The target is a RICIN domain-containing protein from Micromonospora.

Target sequence: MGSEKPDGVRPTADVPPDAGAPHSPEPDLSTGTVSPAPPKPGDRIVGVASNRCLDIKDLGAPGSPRLLIRDCLASRDRNQLWTLGSDQSIRLAGRCMDVANASSDDGAVVQLTDCNGTPAQKFRLNEERQLVNVSSGKCLDVVDGRTENGAPVQQWTCDDTTDNQKWVLR

Starting antibody Fv, with heavy chain (HC) and light chain (LC) each numbered sequentially: VH: EVQLVESGGGLVQPGGSLRLSCAASGFTISSLPMHWVRQAPGKGLEWVAYIFAGTGSTYYADSVKGRFTISADTSKNTAYLQMNSLRAEDTAVYYCARGLRIRGRIYRILAYWGQGTLVTVSS VL: DIQMTQSPSSLSASVGDRVTITCRASQSIRKELAWYQQKPGKAPKLLIYSASRLQSGVPSRFSGSRSGTDFTLTISSLQPEDFATYYCQQYYSLDVYTFGQGTKVEIK

Modelled complex:
Amino acid sequence: MGSEKPDGVRPTADVPPDAGAPHSPEPDLSTGTVSPAPPKPGDRIVGVASNRCLDIKDLGAPGSPRLLIRDCLASRDRNQLWTLGSDQSIRLAGRCMDVANASSDDGAVVQLTDCNGTPAQKFRLNEERQLVNVSSGKCLDVVDGRTENGAPVQQWTCDDTTDNQKWVLR
Amino acid sequence: EVQLVESGGGLVQPGGSLRLSCAASGFTISSLPMHWVRQAPGKGLEWVAYIFAGTGSTYYADSVKGRFTISADTSKNTAYLQMNSLRAEDTAVYYCARGLRIRGRIYRILAYWGQGTLVTVSS
Amino acid sequence: DIQMTQSPSSLSASVGDRVTITCRASQSIRKELAWYQQKPGKAPKLLIYSASRLQSGVPSRFSGSRSGTDFTLTISSLQPEDFATYYCQQYYSLDVYTFGQGTKVEIK
């Protein structure tokens, strides 16, 4: 593997953590009033096969744009900084990763759309490093094992042996 | 058909330098990672270096960090291993290897290997 | 760093014997382990990946299994062409690809 955290990309691999992060928690008290957790910085979701990041070509485009992979950006551009919510949602710019039409089919489009709380917008990162859609039980997959910029992302039957269904957070 | 052909091995004195080449055919080297693996005489296999030319990502075994540089020239479909500050313990057959891509699936296993090229570091 | 400890270092066997080689990872690597066969003067040949999946063209007498961090390569009935050195390799790590030290299978 040569694995784990290497972006190995042209910009220095990791964007530094946001130095202006919300206040450090005063001790999290299990028995008292709990301060709201500071906003989490987003995570890059990096494909193991491609060393490229989950992205949306035009975040401002109307409709429900498809997910794709693209070179990981060194900047703090929001196009690649996803928030994994405790509700099993995966969010970008206030919208949710979604299996289109709540489809259970192989090849179903994975898109960014308004959050609706349905199982089609719920994903679990398993111990095999696959992102599994709660509605279908199927995996986030880069179409045809493509590795180049712009390769589209789909839902596909899980195969825990192949790298084009494996993702790491960075 | 996927083929990998190493070249550039030879005899070199300690402290010297040598550049190995791995000419690839049957696939585009920017599409999958390439590796170097070495084997000292009578010893086991040791992974040395990794490059994914499409992204520029590289990794090295601790035993060679700072001395070896892996690179690729995509216009020649060739990976390279630049070896500097060579030591006697770098004497080995050097293989290049590639992962497996089949029917839309990718595996980081070393499915394709070249024939190897011998590097001897001796005074 | 993930270490791969392979045993035995060598073994002697006769044609027809069942041969078992083990490999232990120092931490979890899930099922991301490969087995290779190498004959003298030749490049290694991939036999098994994902702990138990046979590479195309590999005879069915070869099999692999996993129990936690312990991995086993089995040759159910050793053939003359199987006398070789066998290596395990983890590829779970994205930046280090560690081999076991090898097991030489010799004719008895």

All structures and binding outcomes here are computed, not measured.

## Design 1: LC L94F

Predicted affinity after LC L94F stands far below that of the starting baseline. The original leucine, in CDR-L3, rests against target V48 and V168. With phenylalanine, the complex cannot be modelled reliably, so there are no new contacts to compare. Both side chains are hydrophobic, which suggests that the trouble lies in the size or rigid shape of the ring. Leucine stays.

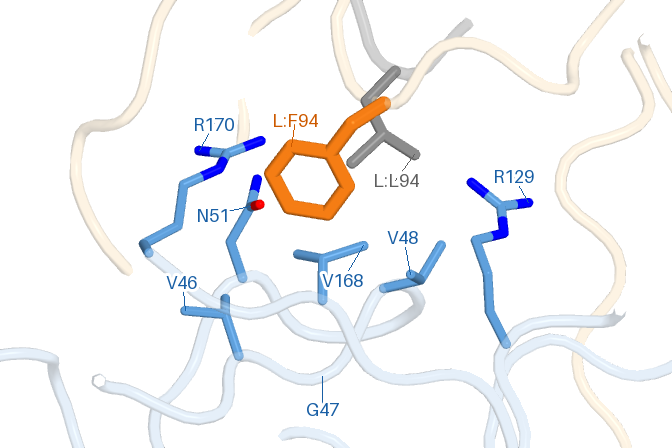
LC L94F, with the old side chain in gray, the new one in orange, and target residues including V48, R129 and V168 in blue. The close-ups each come from a single predicted structure, whose polar contacts are dashed; the discussion ignores those that don't recur across predictions.

## Design 2: LC L94R

Once LC L94R is introduced, the modelled interaction with the target weakens. Arginine still touches target V48 and adds a hydrogen bond to target N51, but it leaves V168 and brings its positive charge near target R170.

The binder also shifts. HC I106 gains contact with target N164, but both it and HC G104 let go of target G145, and HC T55 leaves target N51. Charge repulsion and poorer hydrophobic contact probably outweigh the new bond. The baseline is unchanged.

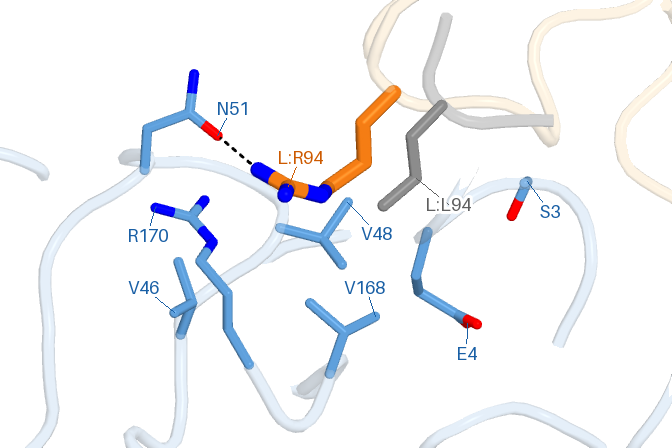
LC L94R, shown with target V48, N51, V168 and R170.

## Design 3: HC G54A

For the binder carrying HC G54A, the predicted association is strongly disfavored relative to the baseline. This CDR-H2 glycine hydrogen-bonds through its backbone to target R52, and the alanine variant yields no trustworthy placement on the target. Glycine allows tight turns and close approaches, so an added methyl group may strain the loop or crowd the interface. Glycine is retained.

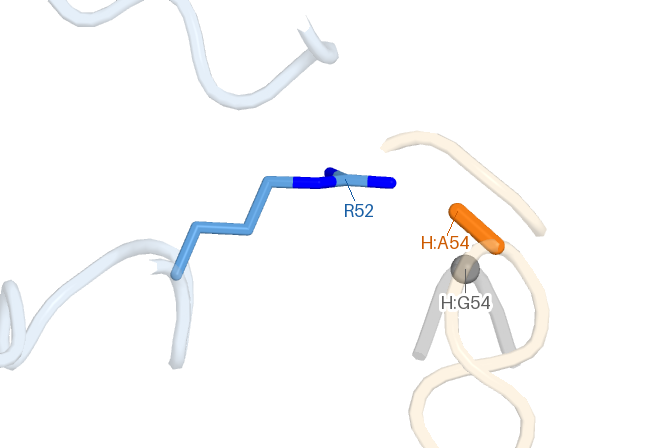
HC G54A, shown with target R52.

## Design 4: HC S57G

HC S57G moves predicted binding upward from the baseline. This CDR-H2 position only grazes target N51, with either serine or glycine, and the differences appear elsewhere. HC T55 gains a hydrogen bond to target N51 and LC L94 comes against target R129, while HC G54 loses its bond to target R52.

A more flexible backbone may let the loop settle better around target N51. The result also hints that the G54 hydrogen bond alone does not explain design 3. HC S57G enters the baseline.

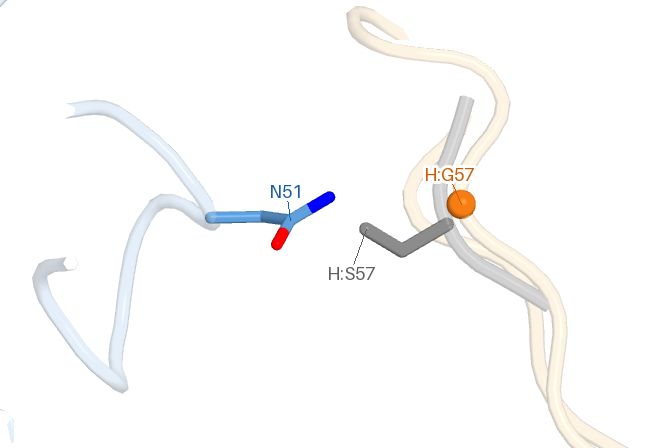
HC S57G beside target N51, with the previous binder overlaid on the new pose.

## Design 5: HC I106V

Computed affinity after HC I106V stands above that of the baseline. In CDR-H3, isoleucine lies against target A49, G145 and D163, and its backbone hydrogen-bonds to target T162 and D163. Valine gives up the packing against D163, keeps the rest, and adds a backbone hydrogen bond to target N164. The shorter side chain may let the main chain sit more snugly along this target loop. The baseline now carries HC S57G and I106V.

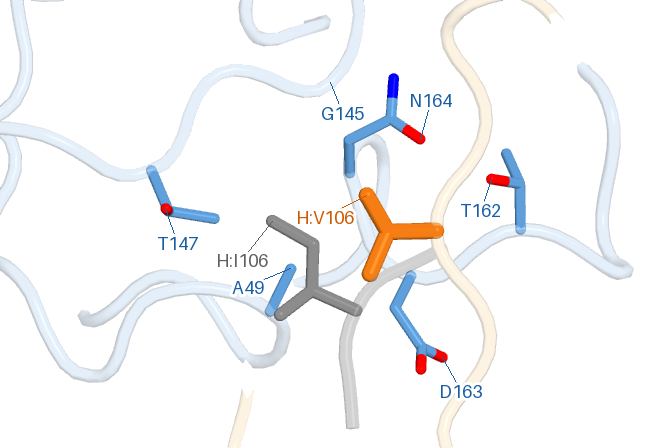
HC I106V, shown with target A49, G145, T162, D163 and N164.

## Design 6: LC Y92V

Once LC Y92V is introduced, the interaction is predicted to weaken. The CDR-L3 tyrosine holds target R129 through both packing and a backbone hydrogen bond, and valine preserves only the bond. An aromatic ring offers a broad face to an arginine, which a short, branched side chain probably cannot replace. A new hydrogen bond from LC R30 to the backbone of target E127 does not appear to compensate. Tyrosine stays.

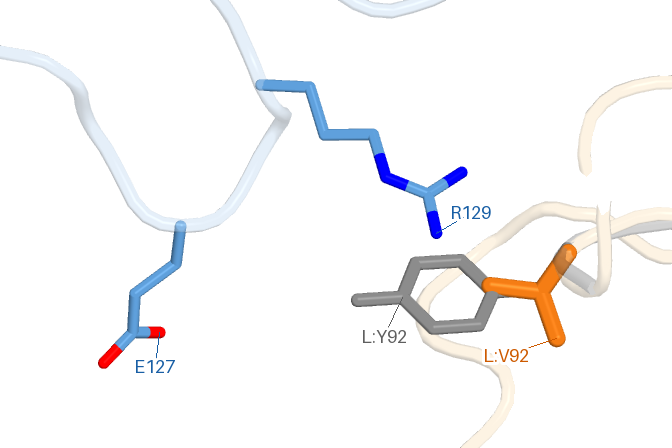
LC Y92V, shown with target E127 and R129.

## Design 7: HC P33R and HC V106I

For the binder carrying HC P33R and HC V106I, the modelled association is favored over the baseline. In CDR-H1, proline only brushes target A49, whereas arginine reaches the backbone of target V48 and hydrogen-bonds to it. The restored isoleucine keeps target A49, T162 and D163 but lacks valine's contacts with G145 and N164. HC G54 regains its bond to target R52.

Because position 106 has reverted, this binder differs from design 4 only by P33R. It surpasses design 5, which itself surpasses design 4, so the arginine accounts for the gain over design 4, plausibly through its new bond. The baseline becomes HC P33R with S57G.

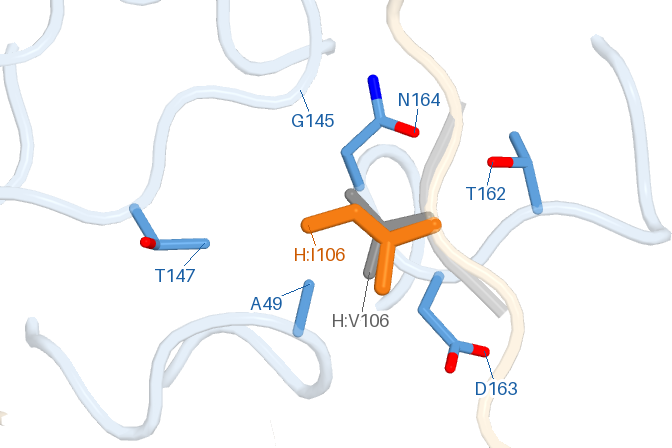
HC V106I, shown with target A49, G145, T162, D163 and N164.

## Design 8: HC F52L

With HC F52L, the direction of predicted binding is downward. Leucine meets target S50 and N51 just as the CDR-H2 phenylalanine does, but other contacts rearrange. HC T55 loses its hydrogen bond and packing with target N51, and LC R30 no longer leans on target E127. In exchange, HC R33 bonds to target N51 and LC L94 touches target V168. The flat ring may help hold N51 and the binder loop in register. Phenylalanine is kept.

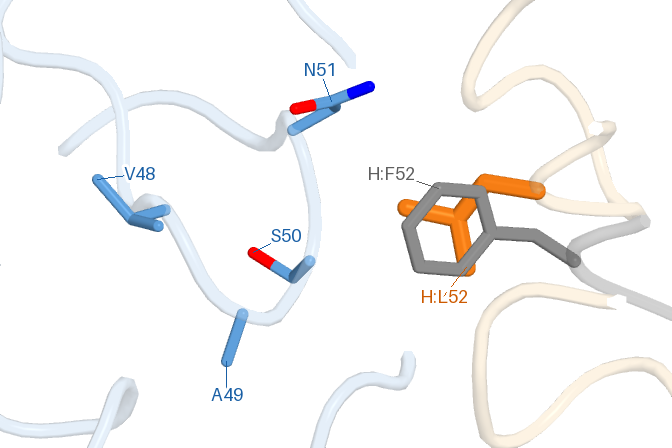
HC F52L, shown with target V48, A49, S50 and N51.

## Design 9: HC I106L

Expected affinity after HC I106L stands about level with that of the baseline. Like isoleucine, leucine touches target A49 and makes backbone hydrogen bonds to target T162 and D163. Much of this position's contribution seems to come from its main chain, which would explain why valine, isoleucine and leucine are all accommodated. The baseline keeps isoleucine.

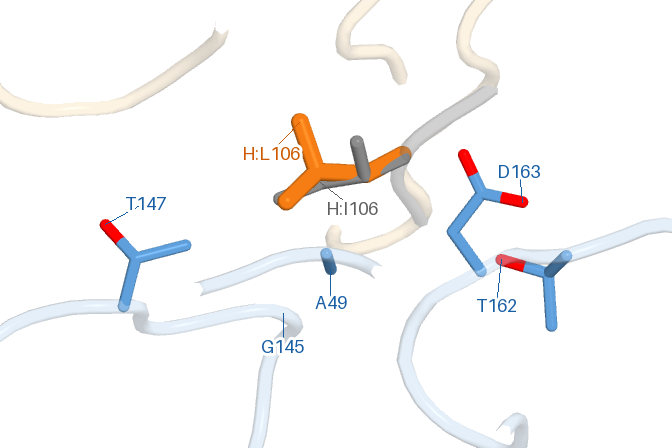
HC I106L, shown with target A49, T162 and D163.

## Design 10: HC Y107N and LC R53K

Once HC Y107N and LC R53K are introduced, the computed interaction weakens sharply. The CDR-H3 tyrosine covers target T161 and T162, whereas asparagine touches target D163 and bonds to the backbone of target A49. In CDR-L2, lysine stays against target T161 but lacks arginine's hydrogen bond to it.

Elsewhere, HC G54 and G104 lose their bonds to target R52 and G145, HC T55 loses packing with target N51, and HC R108 nears the like-charged target K166. A looser hold around target T161 may drive the decline, but the substitutions cannot be judged separately. Neither is carried forward.

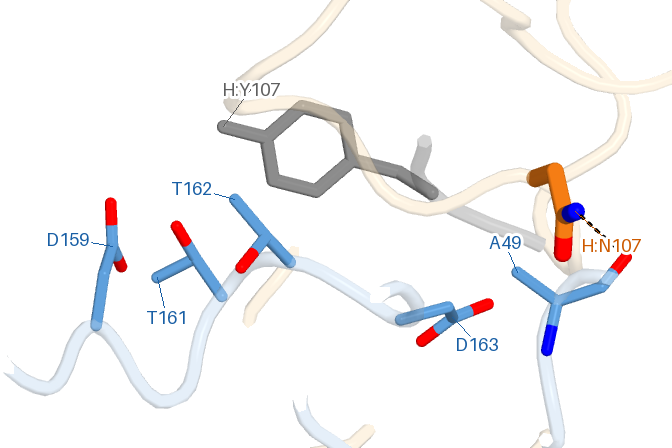
HC Y107N, shown with target A49, T161, T162 and D163.

## Design 11: HC G104A and HC R108Y

For the binder carrying HC G104A and HC R108Y, both in CDR-H3, association is predicted to be heavily disfavored. In the baseline, G104 shares a main-chain hydrogen bond with target G145. R108 lies against target V48 and grips target D163 through a salt bridge and a backbone hydrogen bond, despite sitting near the positive target R129.

The variant gives no dependable model of the complex. Tyrosine cannot form the salt bridge, and alanine may distort the loop, so either or both could be responsible. Both are dropped.

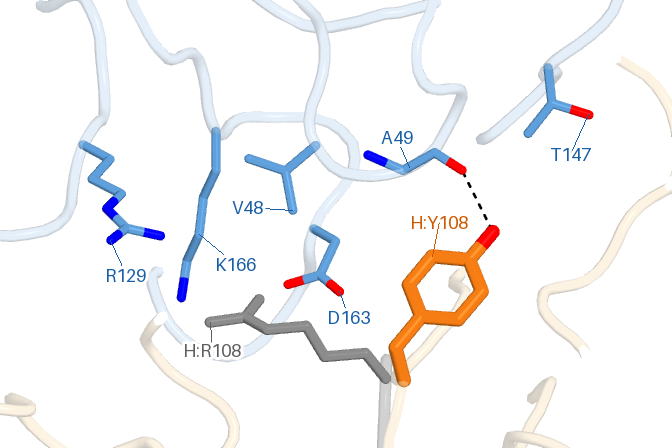
HC R108Y, shown with target V48, R129, D163 and K166.

## Design 12: HC R101D and HC R105N

HC R101D and HC R105N together send predicted binding steeply downward. R101 hydrogen-bonds to the backbone of target G145, while aspartate finds no lasting partner. Position 105 touches target T162 with either side chain. The binder shifts, and HC G54 loses its bond to target R52.

The pair strips positive charge from CDR-H3, which faces target loops containing D144, D159 and D163. Poorer charge complementarity is a reasonable inference, though neither substitution is tested alone. Both arginines stay.

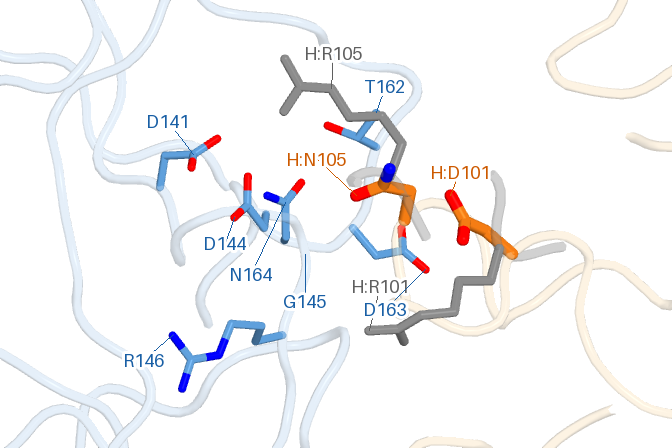
HC R101D and R105N, shown with target D144, G145, T162 and D163.

## Design 13: HC R33K

Modelled affinity after HC R33K stands below that of the baseline. Arginine's hydrogen bond to the backbone of target V48 disappears, lysine makes no consistent contact, and the binder moves. Since the charge is conserved, arginine's reach and hydrogen-bonding geometry are probably what count. The baseline keeps R33.

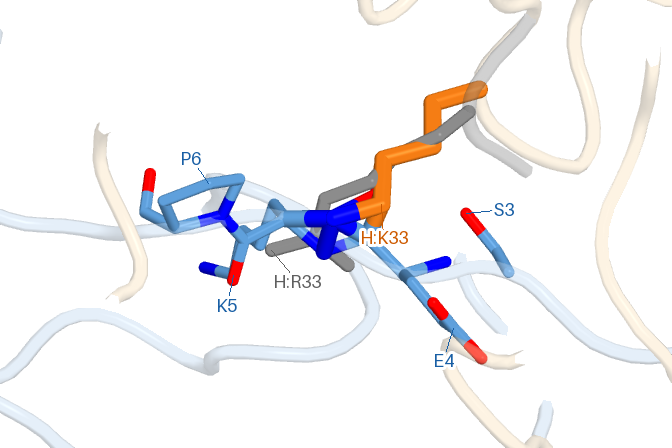
HC R33K with target S3, E4, K5 and P6, with the previous binder overlaid on the new pose.

## Design 14: LC L94R

Once LC L94R is introduced into the current baseline, the predicted interaction weakens greatly. Leucine here nestles against target V48 and R129. Arginine loses both contacts and again approaches target R170, and the pose changes. The drop is larger than in design 2, perhaps because neither contact with target V48 nor a bond to target N51 now offsets the repulsion. Leucine is retained.

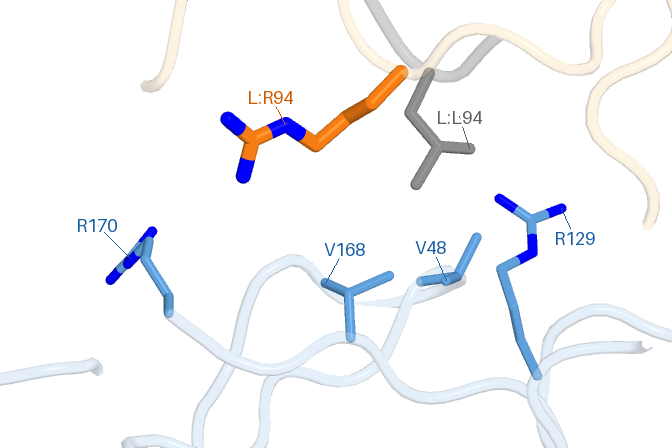
LC L94R, shown with target V48, R129, V168 and R170.

## Final design

The best binder is design 7, which differs from the start by HC P33R and HC S57G. Its predicted binding is far better than that of the starting Fv, and its interface is modelled with confidence.

Final sequence: VH: EVQLVESGGGLVQPGGSLRLSCAASGFTISSLRMHWVRQAPGKGLEWVAYIFAGTGGTYYADSVKGRFTISADTSKNTAYLQMNSLRAEDTAVYYCARGLRIRGRIYRILAYWGQGTLVTVSS VL: DIQMTQSPSSLSASVGDRVTITCRASQSIRKELAWYQQKPGKAPKLLIYSASRLQSGVPSRFSGSRSGTDFTLTISSLQPEDFATYYCQQYYSLDVYTFGQGTKVEIK

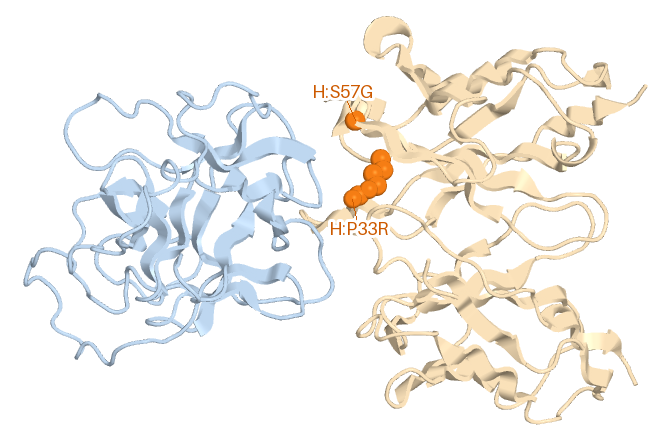
The whole final complex, with the target in pale blue, the binder in pale orange, and the side chains that differ from the start as orange spheres.

## What the predictions favor

The predictions favor a positively charged CDR-H3 whose backbone bonds to target G145, T162 and D163. HC 106 suits an aliphatic side chain against target A49. HC R101, G104, R105, Y107 and R108, along with LC R53, are best preserved, though the evidence for them comes only from paired substitutions.

Along target V48 to R52, the models prefer arginine at HC 33, the aromatic phenylalanine at HC 52, and glycine at HC 54 and 57, with HC T55 bonding to target N51. Near target R129 and V48, they prefer tyrosine at LC 92 and the mid-sized, hydrophobic leucine at LC 94. Salt bridges from LC R30, K31 and E32 complete the modelled interface, but these positions are untested.

The predictions argue against a bulky ring or a positive charge at LC 94, alanine at HC 54, lysine at HC 33, smaller aliphatic replacements for HC F52 or LC Y92, and changes that make CDR-H3 less positive.